# Reading a nanobody interface on an HNH nuclease domain-containing protein

The starting design is a 121-residue nanobody, modeled against a loop and a helix of an HNH nuclease domain-containing protein.

Target: MAKSRRAKACDISQAVKAKVWERDQHRCIFCGSAVNVMPNAHVVPASDGGMGIEENIITACTRLAENDCHFRFDNGTKEERAAMYAQARAHLKQFYPNLENIEVRYKKYRF

Starting nanobody: QVQLVESGGGLVQAGGSLRLSCAASGFTEIVWRMEWYRQAPGKEREGVAAIWILGHGTRYADSVKGRFTISRDNAKNTVYLQMNSLKPEDTAVYYCNVKVVTSEENIVSYWGQGTQVTVSA

Predicted structure:
Amino acid sequence: MAKSRRAKACDISQAVKAKVWERDQHRCIFCGSAVNVMPNAHVVPASDGGMGIEENIITACTRLAENDCHFRFDNGTKEERAAMYAQARAHLKQFYPNLENIEVRYKKYRF
Amino acid sequence: QVQLVESGGGLVQAGGSLRLSCAASGFTEIVWRMEWYRQAPGKEREGVAAIWILGHGTRYADSVKGRFTISRDNAKNTVYLQMNSLKPEDTAVYYCNVKVVTSEENIVSYWGQGTQVTVSA
Repeated sequence: MAKSRRAKACDISQAVKAKVWERDQHRCIFCGSAVNVMPNAHVVPASDGGMGIEENIITACTRLAENDCHFRFDNGTKEERAAMYAQARAHLKQFYPNLENIEVRYKKYRF
Repeated sequence: QVQLVESGGGLVQAGGSLRLSCAASGFTEIVWRMEWYRQAPGKEREGVAAIWILGHGTRYADSVKGRFTISRDNAKNTVYLQMNSLKPEDTAVYYCNVKVVTSEENIVSYWGQGTQVTVSA
């Protein structure tokens, strides 16, 4: 089954997952858990065109973990999502100082 | 204003225990995690232990794993470092560090003044 260009751009390659995993020291960036974590959370969601690039991907704990931070980041209250978004951006800026100038959303026709 | 007050340092024999405290107050920004660092004479400051405020994730330097435990009081902005089985090489000034996330989405550290721990042979 062929994926659209957008879907492919939003998928996370194994190379990106490996970089994110090592960058985040094998831990959820939100709660510090080293158990039940995955390097696969989009900061800008894939549903909003967030690409699977290391500047948009973080490590978060999963539904098997006590805090379920990936779920909370995607689906929490407006206040909780805003706080977690600020945390994710602050975390990424440590590694990508020019983050504000990096386009993380898929763009088919724009310059 | 932001204040970090460390206490609990002192002189102890090797094999003994100490409990450090860091009381944090005056933060208006989101506290992300609290950490202990140490600096021995002639050495660089090194991380010892960290605790994330969202949840209870902890991290330890290899040199202290199994001997030191970081914890916090859920009712207070106070973090503790329980130090057991102390060795002379644990002798250092211990610093509390608080990491916050600013409204500009940056991480900023605040440091305490430090508390001396001396472990005699």

The binder's CDR2 lies along the target loop spanning Gln25 to Gly32, CDR3 rests on the helix spanning Ala83 to Gln94, and CDR1 reaches both. Numbering is sequential along each chain, without antibody-specific conventions.

All structures and binding outcomes here are computed predictions, not measurements. Substitutions are always in the binder, and each variant is compared with the baseline, the best design so far.

## 1. Glu105Asp and Ile107Leu

Glu105 forms salt bridges with target Arg89 and Lys93, while Ile107 touches target Ala90 and Gln94. Are these substitutions likely to strengthen binding?

No, they are probably neutral. Asp105 loses the salt bridges but gains a backbone hydrogen bond to Ala90, which may compensate. Leu107 keeps the Gln94 contact.

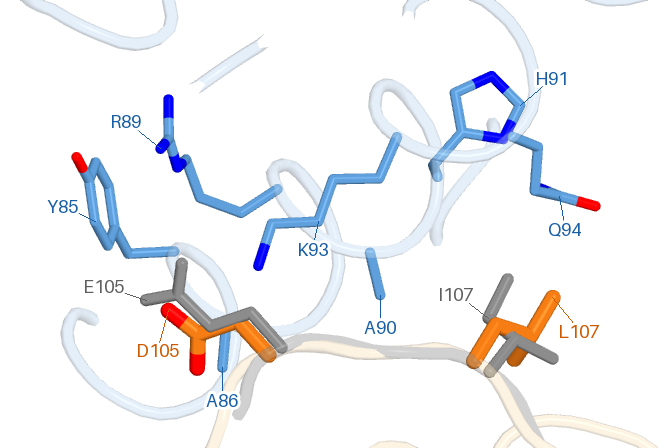
Glu105Asp and Ile107Leu near target Arg89, Ala90, Lys93 and Gln94, with old side chains gray, new ones orange and target residues blue. Here and below, any dashes link polar atoms that lie close in one sampled model; the description keeps to bonds found in a majority of the models.

## 2. Ile30Gln

Ile30, in CDR1, rests against target Ala83. Say we put glutamine there: gain, loss or no real change?

A predicted gain, making this the baseline. Gln30 hydrogen-bonds to the Ala83 backbone and to target Gln87, which it also lies against. Its amide probably satisfies polar groups that isoleucine cannot.

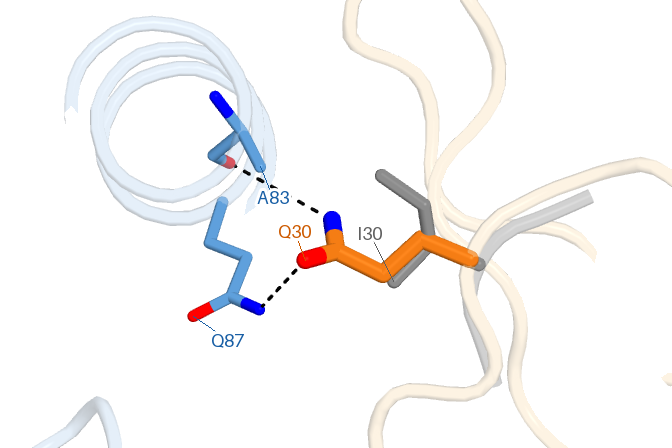
Ile30Gln beside target Ala83 and Gln87.

## 3. Val101Ile

Val101 sits on target Ala86, Gln87 and Ala90. True or false: isoleucine changes binding very little.

True, in the model. The extra carbon reaches no new partner, and the baseline stays.

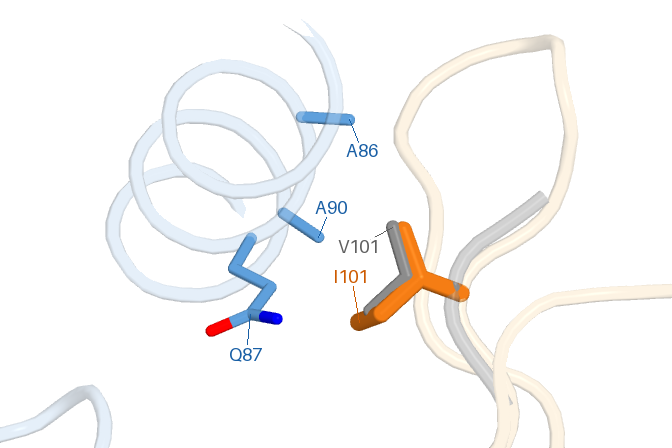
Val101Ile beside target Ala86, Gln87 and Ala90.

## 4. Glu105Trp and Ile107Ser

Glu105 pairs with the target's Arg89 and Lys93, and Ile107 covers its Ala90 and Gln94. Is this variant a better binder?

No, it is predicted to be far poorer, and no reliable binding arrangement emerges. Replacing an acid with a bulky ring while shrinking a hydrophobic side chain may unseat CDR3.

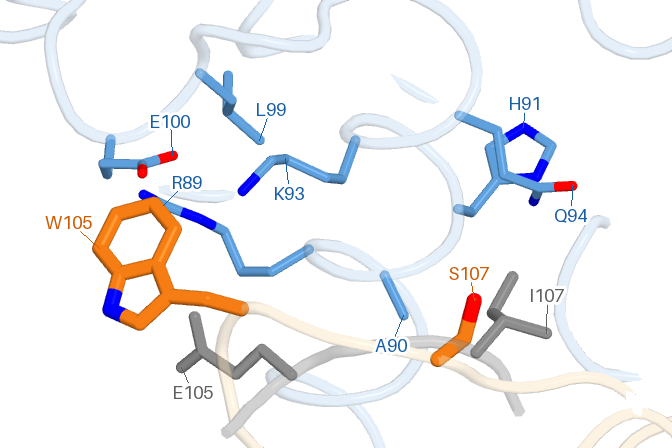
Glu105Trp and Ile107Ser with target Arg89, Ala90, Lys93 and Gln94.

## 5. Trp52Ser

Trp52 covers target Cys31 and Gly32 and hydrogen-bonds to the target's Ile29 backbone. Is serine's effect on affinity positive, negative or null?

Negative, by prediction. Ser52 retains only the Cys31 contact, presumably lacking the reach and flat surface of tryptophan's ring.

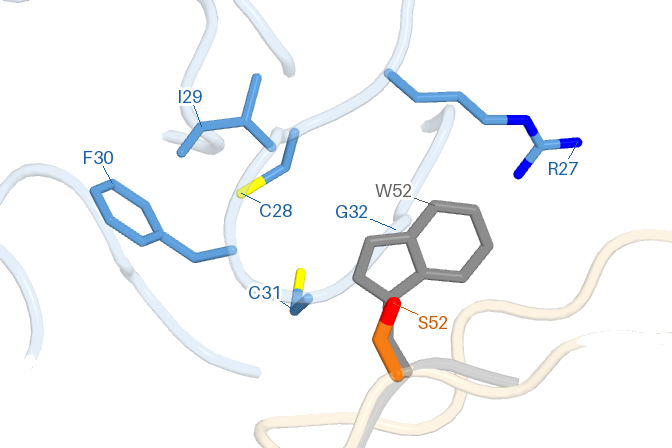
Trp52Ser beside target Ile29, Cys31 and Gly32.

## 6. Gln30Ile, Leu54Ile and Asn106Thr

Gln30 bonds to target Ala83 and Gln87, Leu54 contacts target Phe30 and Arg72, and Asn106 grazes target Ala90 and Lys93. Are these substitutions likely to strengthen binding?

No, they probably weaken it greatly. Ile30 forfeits glutamine's hydrogen bonds, Ile54 and Thr106 only brush the target, and binder Trp52 and Glu105 each lose a hydrogen bond. Undoing Ile30Gln likely explains part of the drop.

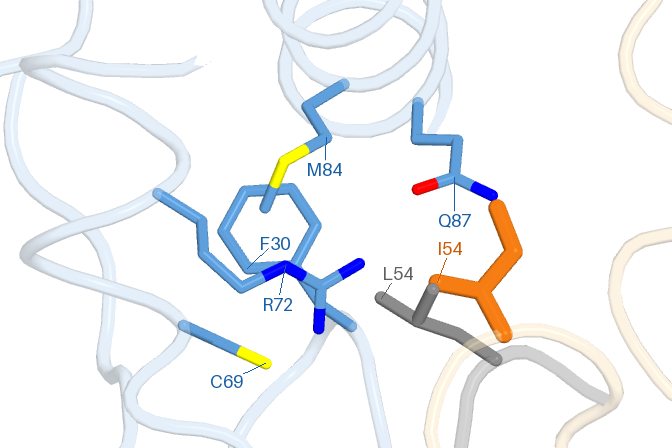
Leu54Ile near target Phe30, Arg72 and Gln87.

## 7. Gly55Glu

Gly55 lightly touches target Cys31 and Asn67. Say we introduce glutamate: gain, loss or no real change?

A large predicted loss. Glu55 presses against target Phe30, Cys31, Cys69 and Met84, and binder Gln30 loses its bond to Ala83. These largely nonpolar neighbors probably suit a charge poorly.

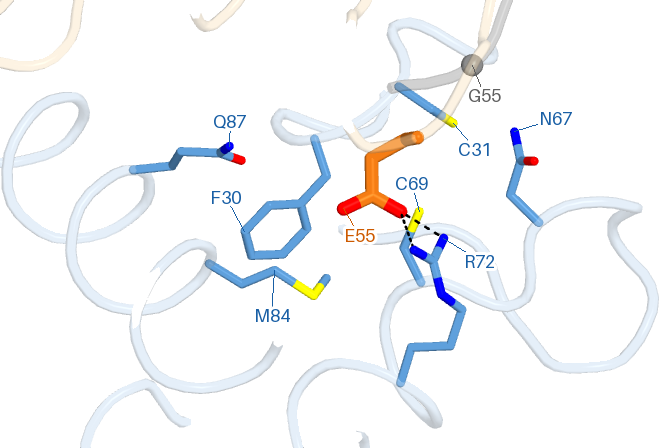
Gly55Glu near target Phe30, Cys31, Cys69 and Met84.

## 8. Gly55Asp

True or false: aspartate, a shorter acid, in place of Gly55 beside target Cys31 and Asn67 changes binding very little.

False; modeled binding deteriorates sharply. Asp55 sits against both residues, but binder Trp32 and Thr58 lose their hydrogen bonds to the target loop. The position may need glycine's small size or backbone flexibility.

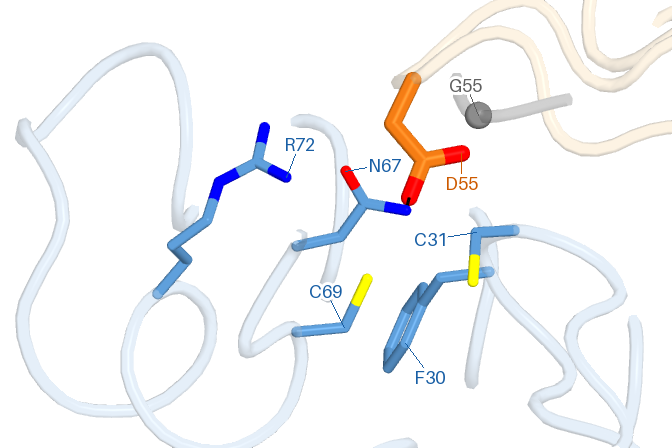
Gly55Asp beside target Cys31 and Asn67.

## 9. Leu54Met and Gly55Asp

Leu54 leans on target Phe30 and Arg72, and Gly55 skims target Cys31 and Asn67. Does this pair make a better binder?

No, a poorer one is predicted, though the drop is smaller than with Gly55Asp alone. Met54 contacts target Phe30 and Met84, perhaps offsetting some of aspartate's cost. Asp55 sits as before, and binder Gln30 loses its Ala83 bond.

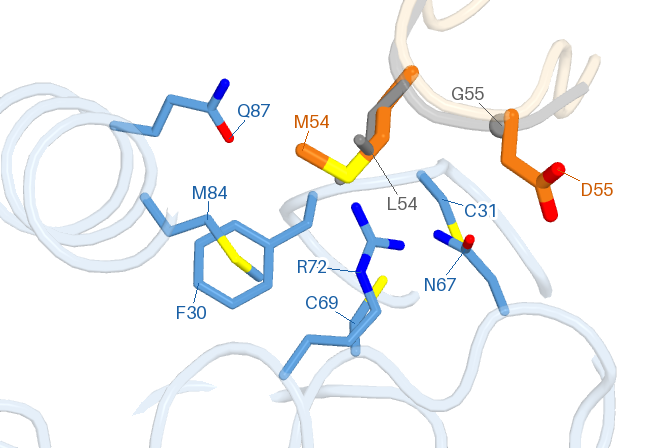
Leu54Met and Gly55Asp near target Phe30, Cys31, Asn67 and Met84.

## 10. Trp52Met, Glu105Asp and Asn106Asp

Trp52 grips the target loop, Glu105 pairs with target Arg89 and Lys93, and Asn106 has only glancing contacts. Is the combined effect positive, negative or null?

Strongly negative in the prediction, which finds no dependable pose. Losing tryptophan is a plausible cause, given variant 5, but the substitutions cannot be separated.

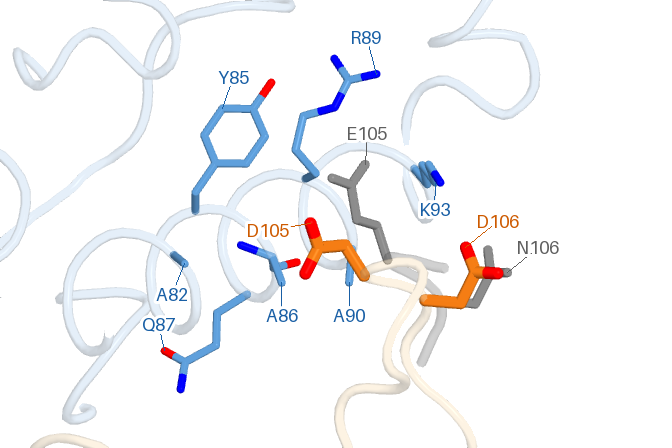
Glu105Asp and Asn106Asp near target Arg89, Ala90 and Lys93, with the variant laid onto the earlier design's pose.

## 11. Leu54Asn and Asn106Arg

Leu54 meets target Phe30 and Arg72, while Asn106 brushes target Ala90 and Lys93. Are these substitutions likely to strengthen binding?

No, they are probably neutral. Both new side chains make only faint contact. Binder Trp52 picks up target Arg27 while binder Gln30 loses its Ala83 bond, so the contacts do not clearly explain the tie.

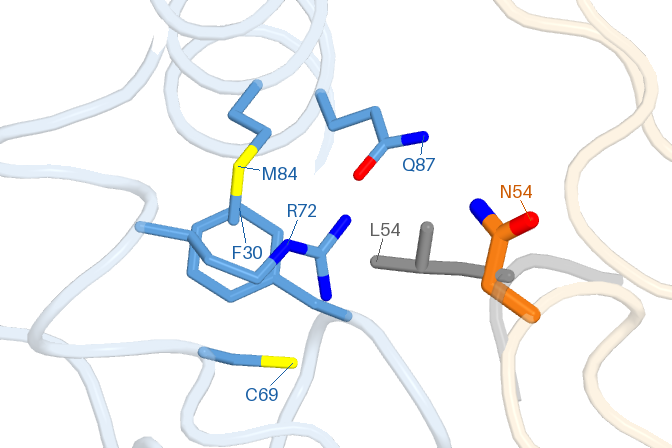
Leu54Asn near target Phe30, Arg72 and Gln87.

## 12. Asn106Tyr

Asn106 sits at the fringe of target Ala90 and Lys93. Say we install tyrosine: gain, loss or no real change?

No real change is predicted, so the baseline remains the Ile30Gln design. Tyr106 lies against Lys93, but this peripheral contact apparently adds little.

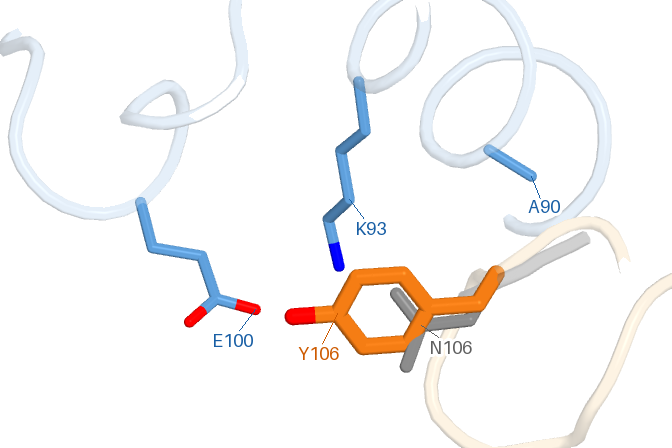
Asn106Tyr near target Ala90 and Lys93.

## 13. Gly55Asn, Glu104Asp and Ile107Tyr

Gly55 grazes target Cys31 and Asn67, Glu104's backbone bonds to target Lys93, and Ile107 contacts target Ala90 and Gln94. True or false: these substitutions change binding very little.

False; predicted binding falls steeply. Asn55 sits against Cys31 and Asn67, Asp104 keeps the backbone bond, and Tyr107 adds target His91. However, binder Gln30 lets go of Gln87, and Trp32 loses its Ile29 bond. A side chain at 55 is again a suspect, though not isolated here.

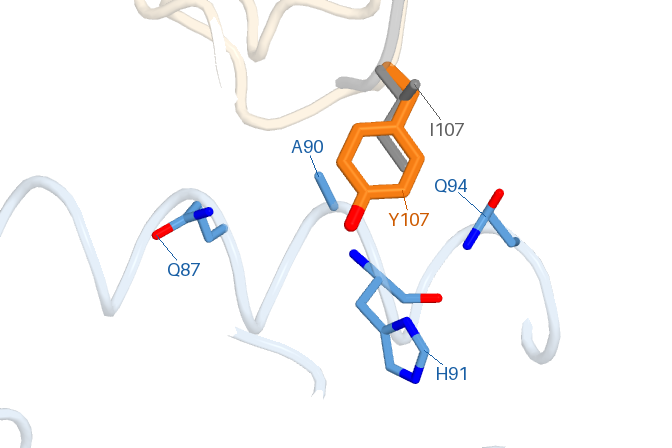
Ile107Tyr beside target Ala90, His91 and Gln94.

## 14. Leu54Met and Asn106Tyr

Leu54 rests on target Phe30 and Arg72, and Asn106 just reaches target Ala90 and Lys93. Is this variant a better binder?

Yes, it is predicted to be, and it becomes the baseline. Met54 nestles among target Phe30, Cys69 and Met84, while Tyr106 contacts Lys93. Because tyrosine alone was neutral, flexible methionine fitting this nonpolar patch is the likelier contributor, although the two may cooperate.

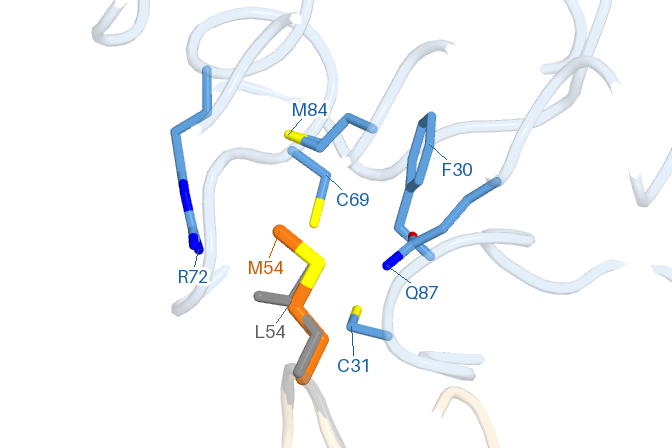
Leu54Met among target Phe30, Cys69 and Met84.

## 15. Val101Asn, Tyr106Met and Ile107Leu

On the target helix, Val101 covers Ala86, Gln87 and Ala90, Tyr106 touches Lys93, and Ile107 meets Ala90 and Gln94. Is the effect of these substitutions positive, negative or null?

Strongly negative, as computed, with no trustworthy placement of the binder. Leu107 was tolerated in variant 1 and position 106 seems permissive, so suspicion falls on polar Asn101 facing the alanines.

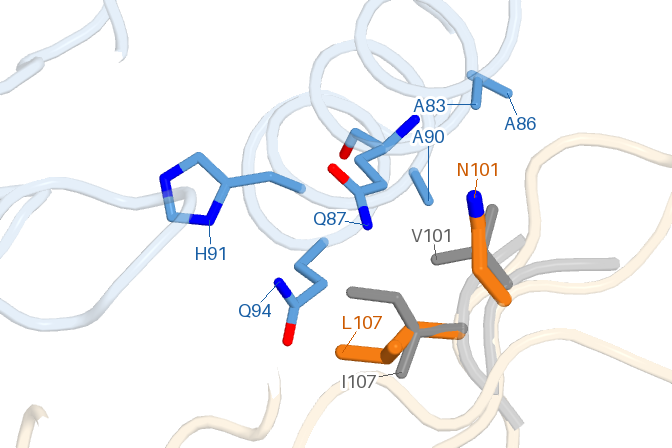
Val101Asn and Ile107Leu with target Ala86, Gln87, Ala90 and Gln94.

## 16. Glu29Asp, Val101Ile and Ile107Val

Glu29 has no lasting target contact, while Val101 and Ile107 share the helix face around target Ala90. Are these substitutions likely to strengthen binding?

Yes, likely, and all three enter the baseline. Asp29 stays out of contact, Ile101 and Val107 keep their predecessors' partners, and binder Trp32 gains contact with target His91. The fit may improve subtly, but no single substitution can be credited; Val101Ile alone was neutral earlier.

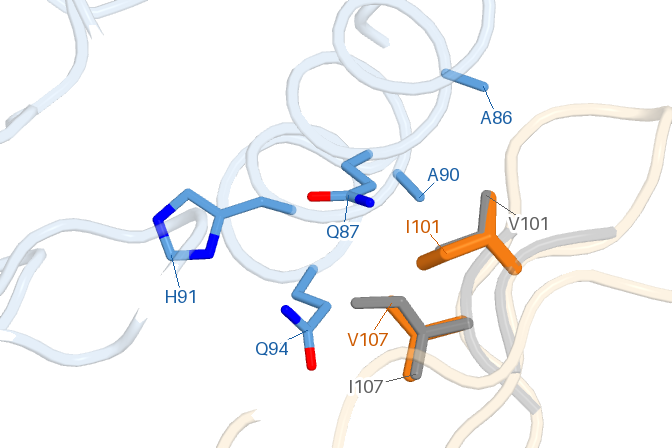
Val101Ile and Ile107Val along target Ala86, Gln87, Ala90 and Gln94.

## 17. Met54Tyr

Met54 contacts target Phe30, Cys69 and Met84, and its backbone bonds to target Asn67. Say we substitute tyrosine: gain, loss or no real change?

A predicted loss, so methionine stays. Tyr54 only skims target Phe30, Cys31 and Gln87, and the backbone bond disappears. The rigid ring probably cannot settle where methionine does.

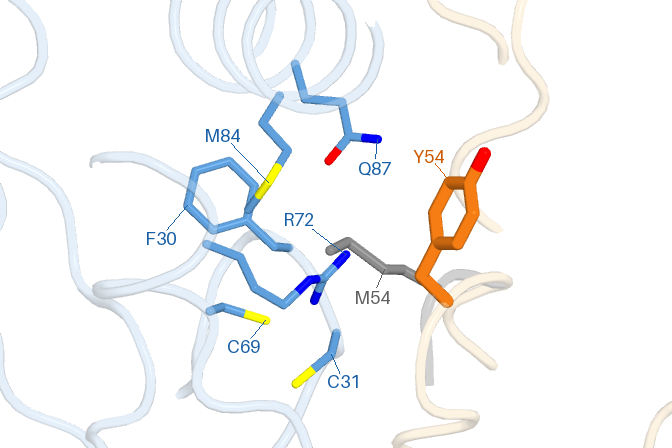
Met54Tyr near target Phe30, Cys69 and Met84.

## What this target wants

Variant 16 is the best overall, carrying Glu29Asp, Ile30Gln, Leu54Met, Val101Ile, Asn106Tyr and Ile107Val. It is predicted to bind far better than the start, with a confidently modeled interface.

Final nanobody: QVQLVESGGGLVQAGGSLRLSCAASGFTDQVWRMEWYRQAPGKEREGVAAIWIMGHGTRYADSVKGRFTISRDNAKNTVYLQMNSLKPEDTAVYYCNVKVITSEEYVVSYWGQGTQVTVSA

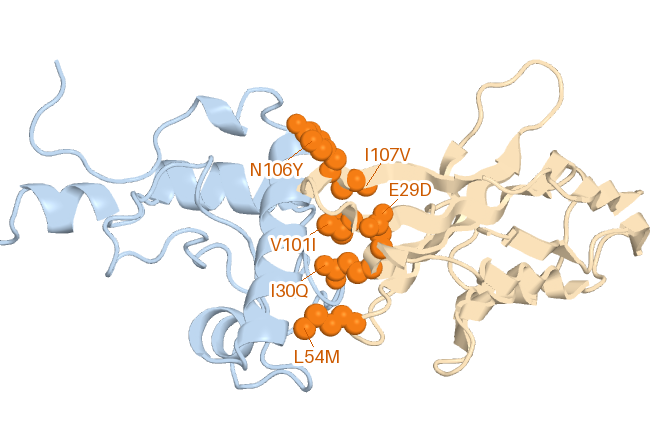
The final complex, with the target pale blue, the binder pale orange and side chains that differ from the start as orange spheres.

At the target loop, the predictions favor binder Trp52 over Cys31 and Gly32, flexible, nonpolar Met54 against Phe30 and nearby Cys69 and Met84, and glycine at 55. Binder Trp32, Gly57, Thr58 and Arg59 add hydrogen bonds here, though none was varied.

Along the target helix, they favor a hydrogen-bonding glutamine at binder position 30 and branched hydrophobic side chains at 101 and 107, around target Ala90. An acid at 105 suits target Arg89 and Lys93, although its salt bridges appear dispensable. Position 106 is more forgiving.

The predictions argue against replacing Trp52, adding a side chain at 55 or placing tyrosine at 54. More tentatively, since these came only in combinations, they disfavor polar residues at 101 or 107 and a bulky ring at 105.